# An antibody Fv against an iron-sulfur cluster repair di-iron protein

The target was an iron-sulfur cluster repair di-iron protein from Planctomycetia.

Target sequence: MEPDLETSVVDWAIDFPQTVRVFEELQIEYCCGGKSLEYACQQRGLDPSDVLEQLRRSIRAESGDQC

Starting Fv, numbered sequentially along each chain: VH: QVQLKQSGAELVRPGASVKLSCKASGYSITNDNMNWLKKRPGQGLEWIARIELKNDKVYYNENFKDKATLTAEKSSSNVYMQLSSLTSEDSAVYFCARQLQMSDEYYYLAITVWGTGTTVTVSS VL: DIVMTQSQKFMSTSGGDRVSITCKTSQNVGDNVAWFQQKPGQSPKLLIYSASHRKTGVSDRFTGSGSGTEFIFTISYAQSEDLADYFCHQFKSDPLTFGAGTKLELK

This is the structural model for those sequences.
């Protein structure tokens, strides 16, 4: 199952610890409730597609040699 | 994919000390809160302490402040708990466990990912 | 300390039935409750956080509800792989505390 805009911010942070830094930089709360990534982006006035790509880059960068 | 691998079982004598390890794989632990918990048969889990790896602050359950000491080696993604002055009451399974926290908030999320557990047996 | 009480230590199932486990807290914890499943020889697995939010990958047969001081965990159609220990956990304040657990057994 691949995470997307409907995946909760909390689930992103649990399954992909690399994303925590991105959420902190963007001031997206990842500690509370079941808010989707899309909803959280909209509440912060952020473009959800841009944030999604940024999260995916953070995962690729840190997991390059991981098997 | 996130895994917390704990050191193997320990059989120790009363009065001794033991140092338990917890290694994270699949990610860097520099932004984690790592907790240690105690499980005895027939009893619920007891929270021992938490280390906030961003700032190296440690928070202890009052009942364990003279028993447990938490340290970390961030470069190797290891967290340690030393238990001192062991007695039969310290015989238990000990877990490390990950917890999310906003870096500028005191809001904690639940314990999320648990380690494999380490059994400590204190001989009579 | 916030005391987490699971009044049922054991529950039995014949399979296919609905199982509900209650967790009561000694203080108001809002929605700061999670539920875990632990099978023998395994580490606990997070099923539900924030009282009612199911973790990604967890079967929709598992639900959580409640707020404040009373929380309910339900398995809507119990199966043999659900035989495990289930416990609640509060993360409102330190010390973090846990229910003593409810073991779901085959009848």
């Amino acid at each position: 199952m691949e995470p997307d805009l409907e995946t909760s911010v909390v689930d992103w942070a649990i399954d992909f610890p690399q994303t925590v830094r991105v959420f902190e930089e963007l001031q997206i709360e990842y500690c509370c409730g079941g808010k989707s990534l899309e909803y959280a982006c909209q509440q912060r006035g952020l473009d959800p597609s841009d944030v999604l790509e940024q999260l995916r880059r953070s995962i690729r960068a840190e997991s390059g040699d991981q098997c | 994919q996130v895994q917390l691998k704990q050191s193997g079982a320990e059989l120790v004598r009363p009065g001794a000390s033991v140092k338990l390890s917890c290694k994270a794989s699949g990610y860097s632990i520099t932004n984690d809160n790592m907790n240690w918990l105690k499980k005895r048969p027939g009893q619920g889990l007891e929270w021992i302490a938490r280390i906030e790896l961003k700032n190296d602050k440690v928070y202890y359950n009052e009942n364990f402040k003279d028993k447990a000491t938490l340290t970390a080696e961030k470069s190797s993604s290891n967290v340690y708990m030393q238990l001192s002055s062991l007695t039969s009451e310290d015989s238990a399974v000990y877990f490390c466990a990950r917890q999310l926290q906003m870096s500028d908030e005191y809001y904690y999320l639940a314990i999320t990912v648990w380690g494999t557990g380490t059994t400590v047996t204190v001989s009579s | 300390d916030i005391v987490m009480t699971q009044s049922q230590k054991f529950m039995s199932t014949s399979g296919g039935d609905r199982v509900s486990i209650t967790c009561k807290t000694s203080q108001n914890v809002g929605d700061n409750v999670a539920w875990f499943q632990q099978k023998p020889g395994q580490s606990p697995k997070l099923l539900i956080y924030s009282a009612s939010h199911r973790k990604t990958g967890v079967s929709d047969r598992f639900t959580g509800s409640g707020s404040g001081t009373e929380f309910i965990f339900t398995i809507s159609y119990a199966q043999s792989e659900d035989l495990a220990d289930y416990f609640c956990h509060q993360f409102k304040s330190d010390p973090l505390t846990f229910g003593a657990g409810t073991k779901l057994e085959l009848k």

All structures and outcomes described here were computed predictions, and none was tested by experiment.

## The heavy CDR3 loop

The first mutant carried Q to K at heavy position 101 and D to S at heavy position 104. Swapped into the starting design, the pair did not appreciably alter predicted binding, so the start remained the running best. Heavy Q101 hydrogen-bonded to target Y30 through its backbone, which lysine also did. Neither residue at heavy 104 made lasting contact with the target.

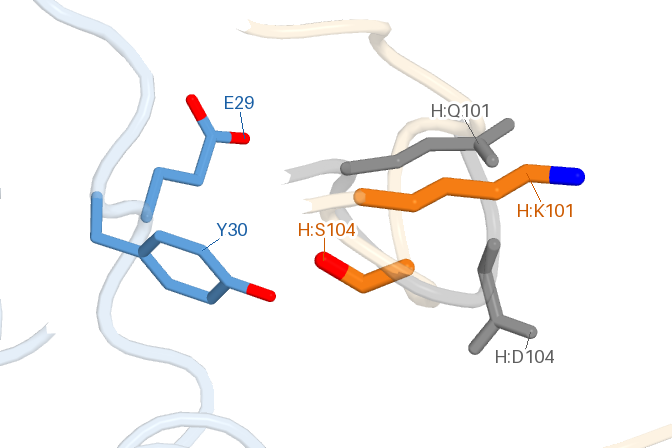
Q to K at heavy position 101 and D to S at heavy position 104 near target E29 and Y30, with old side chains gray, new ones orange and target residues blue. Dashes in these pictures mark polar contacts in a single prediction; the description keeps to bonds found in a majority of the models.

With L to V at heavy position 100, predicted binding strength was lower than for the running best. The leucine had rested against target A13 and Y30, and the mutant could not be placed reliably. Valine is shorter and branches close to the backbone, so it may have been unable to reach both residues.

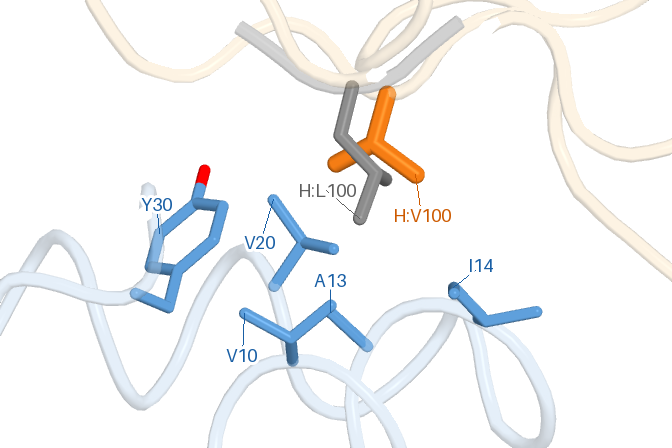
L to V at heavy position 100, with target V10, A13, I14, V20 and Y30.

L to I at heavy position 109 roughly matched the running best in the predictions. Leucine had touched target V10 and C31, whereas isoleucine touched Y30 and C31. Trading one hydrophobic neighbor for another apparently cost as much as it gained.

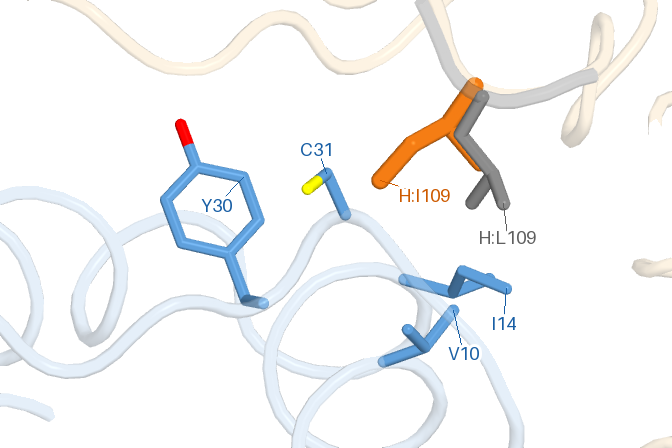
L to I at heavy position 109, with target V10, I14, Y30 and C31.

For S to Y at heavy position 103, computed affinity was essentially flat. The serine had only grazed target E24 and Y30, and the tyrosine found no stable partner, so the larger ring seemed to add no useful interface.

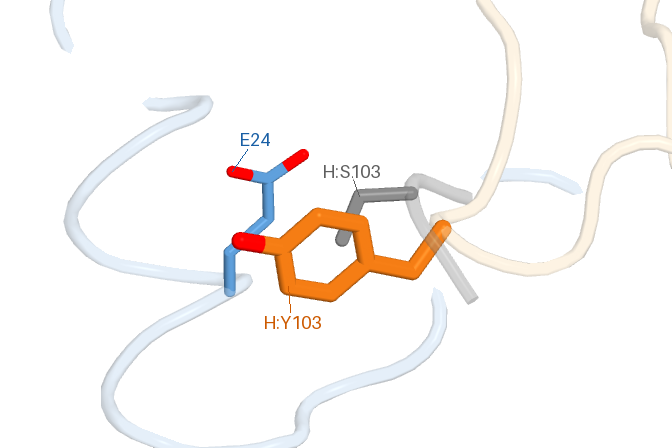
S to Y at heavy position 103, with target E24.

In the mutant with M to F at heavy position 102, modelled binding was preserved. Methionine had lain along target E29, Y30 and C31, while phenylalanine engaged only Y30. Contact between the aromatic residues may have offset the narrower footprint, but the running best stayed unchanged.

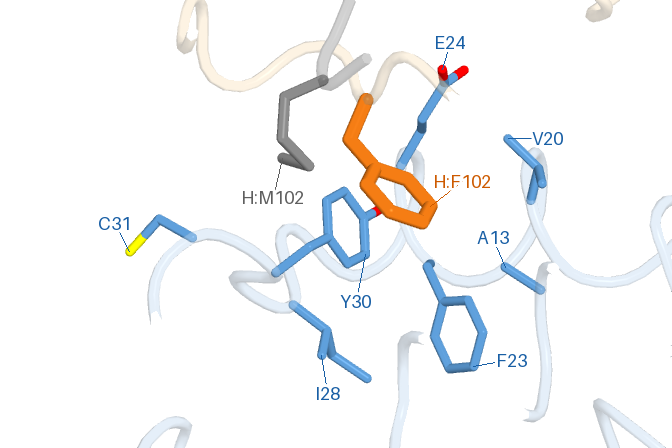
M to F at heavy position 102, with target residues including F23, Y30 and C31.

L to P at heavy position 100, together with D to S at heavy position 104, sent predicted binding sharply downward. No dependable complex emerged. The serine had been tolerated in the first mutant, which pointed to the proline: it removed the leucine that met target A13 and Y30, and its ring could also have distorted the loop.

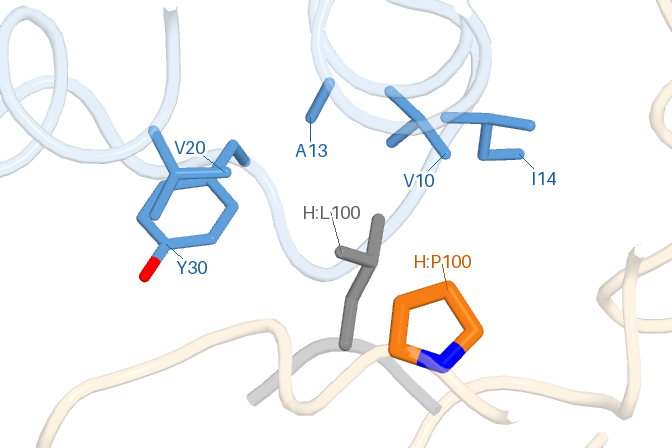
L to P at heavy position 100, with target V10, A13, I14, V20 and Y30.

## Around light CDR2, heavy CDR1 and the base of heavy CDR3

Introduced into the running best, K to R at light position 55 left predicted binding about the same. Lysine had leaned on target D11 and I14 and formed a salt bridge with D15. Arginine kept the I14 contact and bridged both aspartates. The extra ion pair brought no evident benefit, perhaps because pairing charges also means stripping away their water.

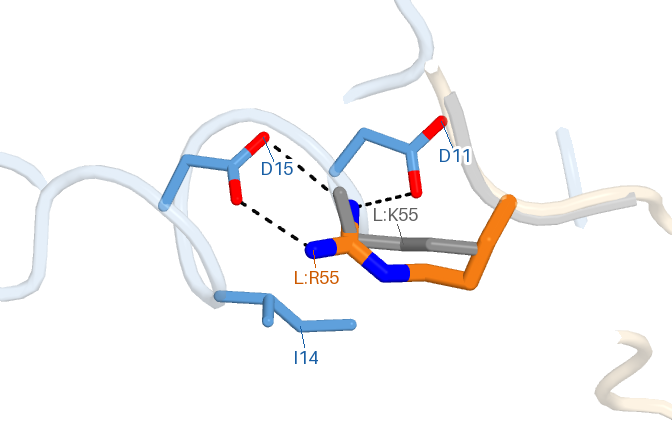
K to R at light position 55, with target D11, I14 and D15.

Computed binding strength for Y to K at light position 49 was far lower than for the running best. This framework tyrosine had hydrogen-bonded to target S8 and D11 while lying against V10. The mutant had no trustworthy binding mode. Although a positive charge might seem suited to an aspartate, flexible lysine probably could not replace a rigid ring bearing a well-placed hydroxyl.

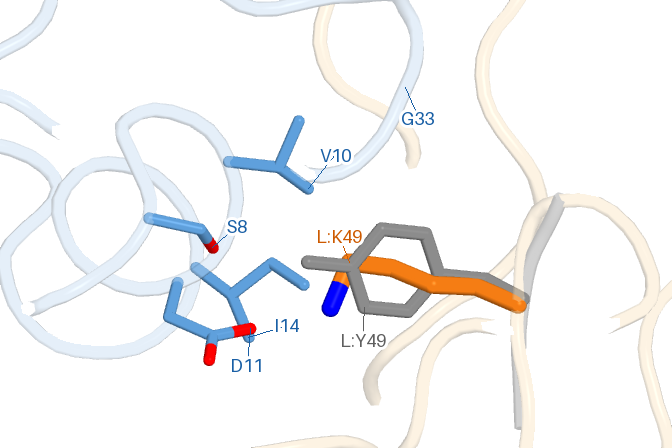
Y to K at light position 49, laid onto the earlier design's pose, with target S8, V10, D11, I14 and G33.

The combination of Y to D at heavy position 27 and R to H at heavy position 98 was predicted to underperform the running best by a wide margin. Both original residues had contacted target P17, and the arginine also hydrogen-bonded to the backbone of target A13 and I14. The mutant's placement was uncertain. Histidine may have been too short for those bonds, and aspartate offered little nonpolar surface, but their effects could not be separated.

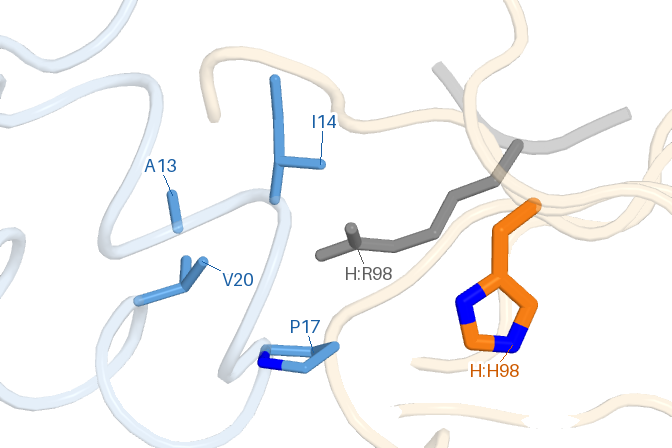
R to H at heavy position 98, with target A13, I14, P17 and V20.

With Y to F at heavy position 27 and T to P at light position 56, predicted affinity went down. Heavy Y27 had touched target P17, and light T56 had hydrogen-bonded to target D11 through both backbone and side chain. Phenylalanine retains the ring, whereas proline has neither an amide hydrogen nor a hydroxyl. That made proline the likelier cause, though the mutant gave no reliable structure and neither mutation was tried alone.

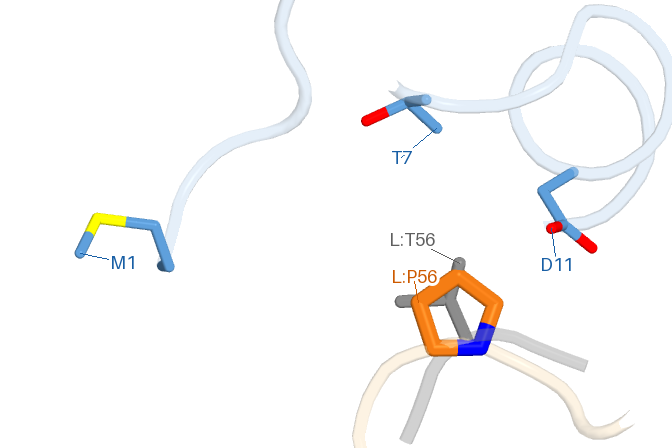
T to P at light position 56, with target M1, T7 and D11.

In the mutant with T to K at light position 56, modelled binding was enhanced, and it became the running best. Lysine gave up the side-chain hydrogen bond to target D11 but kept the backbone bond and still lay against that residue. The hydroxyl was therefore dispensable. A positive charge near this acidic patch may have helped, although no new salt bridge appeared to account for the gain.

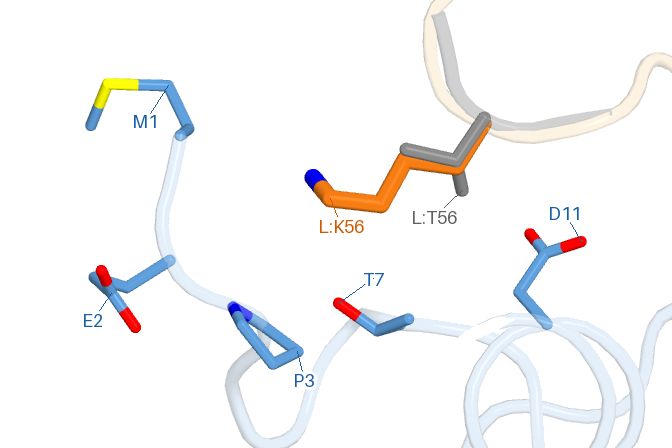
T to K at light position 56, with target M1, E2, P3, T7 and D11.

## Heavy CDR3 and the surfaces flanking it

Y to P at heavy position 106 and A to L at heavy position 110 moved predicted binding upward, and both were carried forward with light K56. Heavy 106 had no persistent target contact before or after, while the new leucine just reached target V10 and I14. Elsewhere, light Y49 settled against target D11, light H53 gained a hydrogen bond to the backbone of target G34, and heavy L109 lost contact with target C31. The benefit may have come from a reshaped loop seating the Fv differently, and neither mutation could be credited alone.

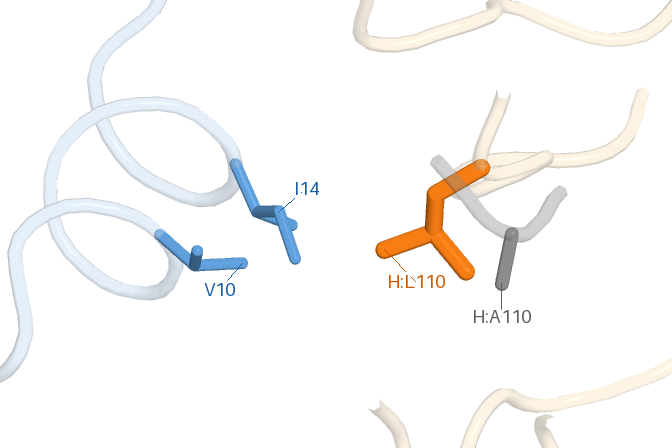
A to L at heavy position 110, with target V10 and I14.

Placed in this running best, L to P at heavy position 100 and M to L at heavy position 102 severely impaired predicted binding. Proline lost the contacts with target A13 and Y30 and merely brushed I14. Heavy 102 shifted from target F23 and Y30 to V10, A13 and Y30, and heavy S103 also met target Y30. The neighbors seemed to move into the vacated space without compensating, consistent with the earlier proline mutant at heavy 100.

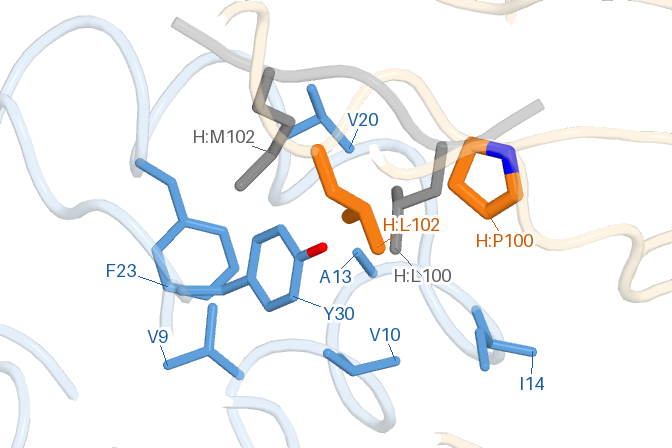
L to P at heavy position 100 and M to L at heavy position 102, with target residues including V10, A13, I14, F23 and Y30.

For N to A at heavy position 31 with D to Y at heavy position 104, predicted binding strength was about level with the running best, and neither was kept. The original residues had only skimmed target R21 and E29, respectively. Alanine now met target V20, and tyrosine lay across target Q27, I28 and E29, hydrogen-bonding to the backbone of the first two. However, light H53 lost its bond to target G34, so gains on one side may have been cancelled on the other.

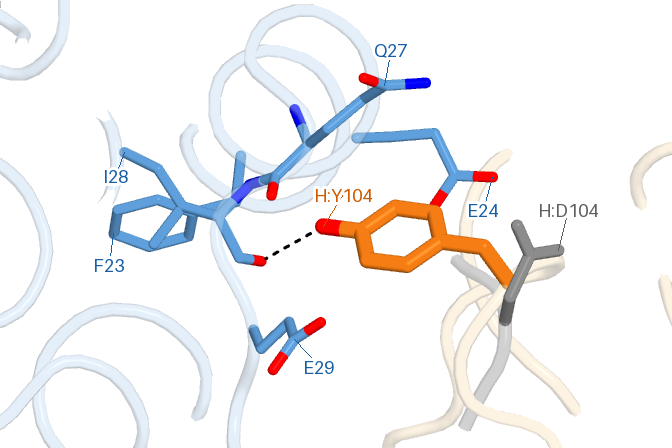
D to Y at heavy position 104, with target F23, E24, Q27, I28 and E29.

L to S at heavy position 100 plus Y to N at light position 49 fell far short of the running best in the predictions. No convincing bound arrangement was found. Small polar residues had replaced both the leucine against target A13 and Y30 and the tyrosine against target S8, V10 and D11. Each position had been sensitive to a single mutation, so both losses plausibly contributed.

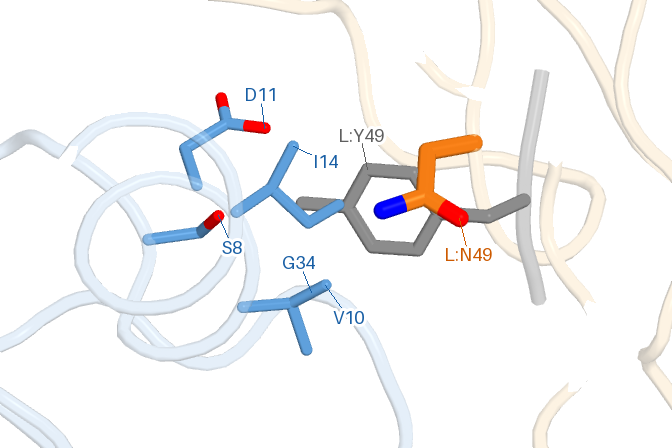
Y to N at light position 49, with target S8, V10, D11, I14 and G34.

With G to Y at heavy position 26 and Y to W at heavy position 108, computed affinity went up, and both mutations were kept. Glycine had scarcely reached target Q18, whereas the new tyrosine covered target P17. Heavy Y27 left that proline for target E62, and the backbones of heavy Y27 and S28 both hydrogen-bonded to this glutamate. At heavy 108, tryptophan retained target V10 and exchanged Y30 for C31. The broader CDR1 footprint, the larger ring or both could have supplied the gain.

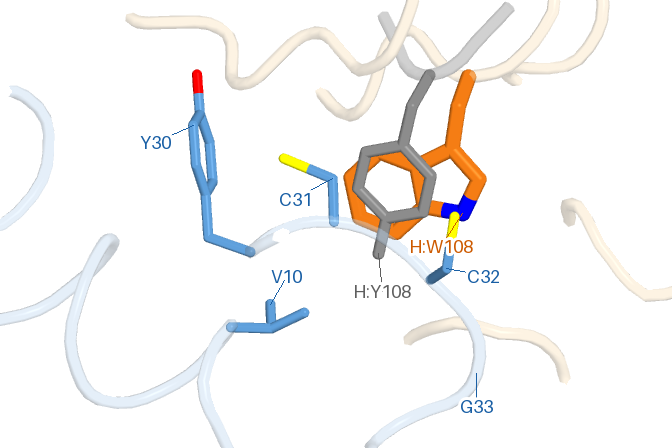
Y to W at heavy position 108, with target V10, Y30, C31, C32 and G33.

## The whole interface

That last mutant was the best overall, with a confidently modelled interface and far better predicted binding than the start. Its new residues were heavy Y26, P106, W108 and L110, and light K56.

Final sequence: VH: QVQLKQSGAELVRPGASVKLSCKASYYSITNDNMNWLKKRPGQGLEWIARIELKNDKVYYNENFKDKATLTAEKSSSNVYMQLSSLTSEDSAVYFCARQLQMSDEPYWLLITVWGTGTTVTVSS VL: DIVMTQSQKFMSTSGGDRVSITCKTSQNVGDNVAWFQQKPGQSPKLLIYSASHRKKGVSDRFTGSGSGTEFIFTISYAQSEDLADYFCHQFKSDPLTFGAGTKLELK

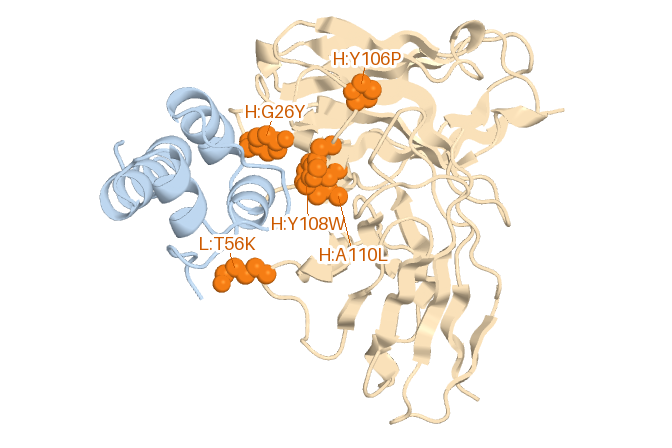
The final complex, with the target pale blue, the binder pale orange and side chains that differ from the start as orange spheres.

The predictions favored a hydrophobic center supported by hydrogen bonds. The clearest requirements were leucine at heavy 100, against target A13 and Y30, and tyrosine at light 49, against target S8, V10 and D11. Arginine at heavy 98, reaching the backbone of target A13 and I14, also looked worth preserving, though it was changed only in a double mutant.

Beside target D11 and D15, the predictions favored positive side chains: lysine or arginine at light 55, and lysine at light 56 with its backbone hydrogen bond intact. Large aromatics at heavy 26 and 108, facing target P17 and the V10 and C31 patch respectively, were favored as a pair, as were proline at heavy 106 and leucine at heavy 110.

The mutations to avoid, on this evidence, were those that put a smaller residue or proline at heavy 100, removed the ring at light 49 or, less certainly, put proline at light 56. Heavy 101 to 104 and 109 tolerated several substitutions, but even added contacts there did not bring stronger predicted binding.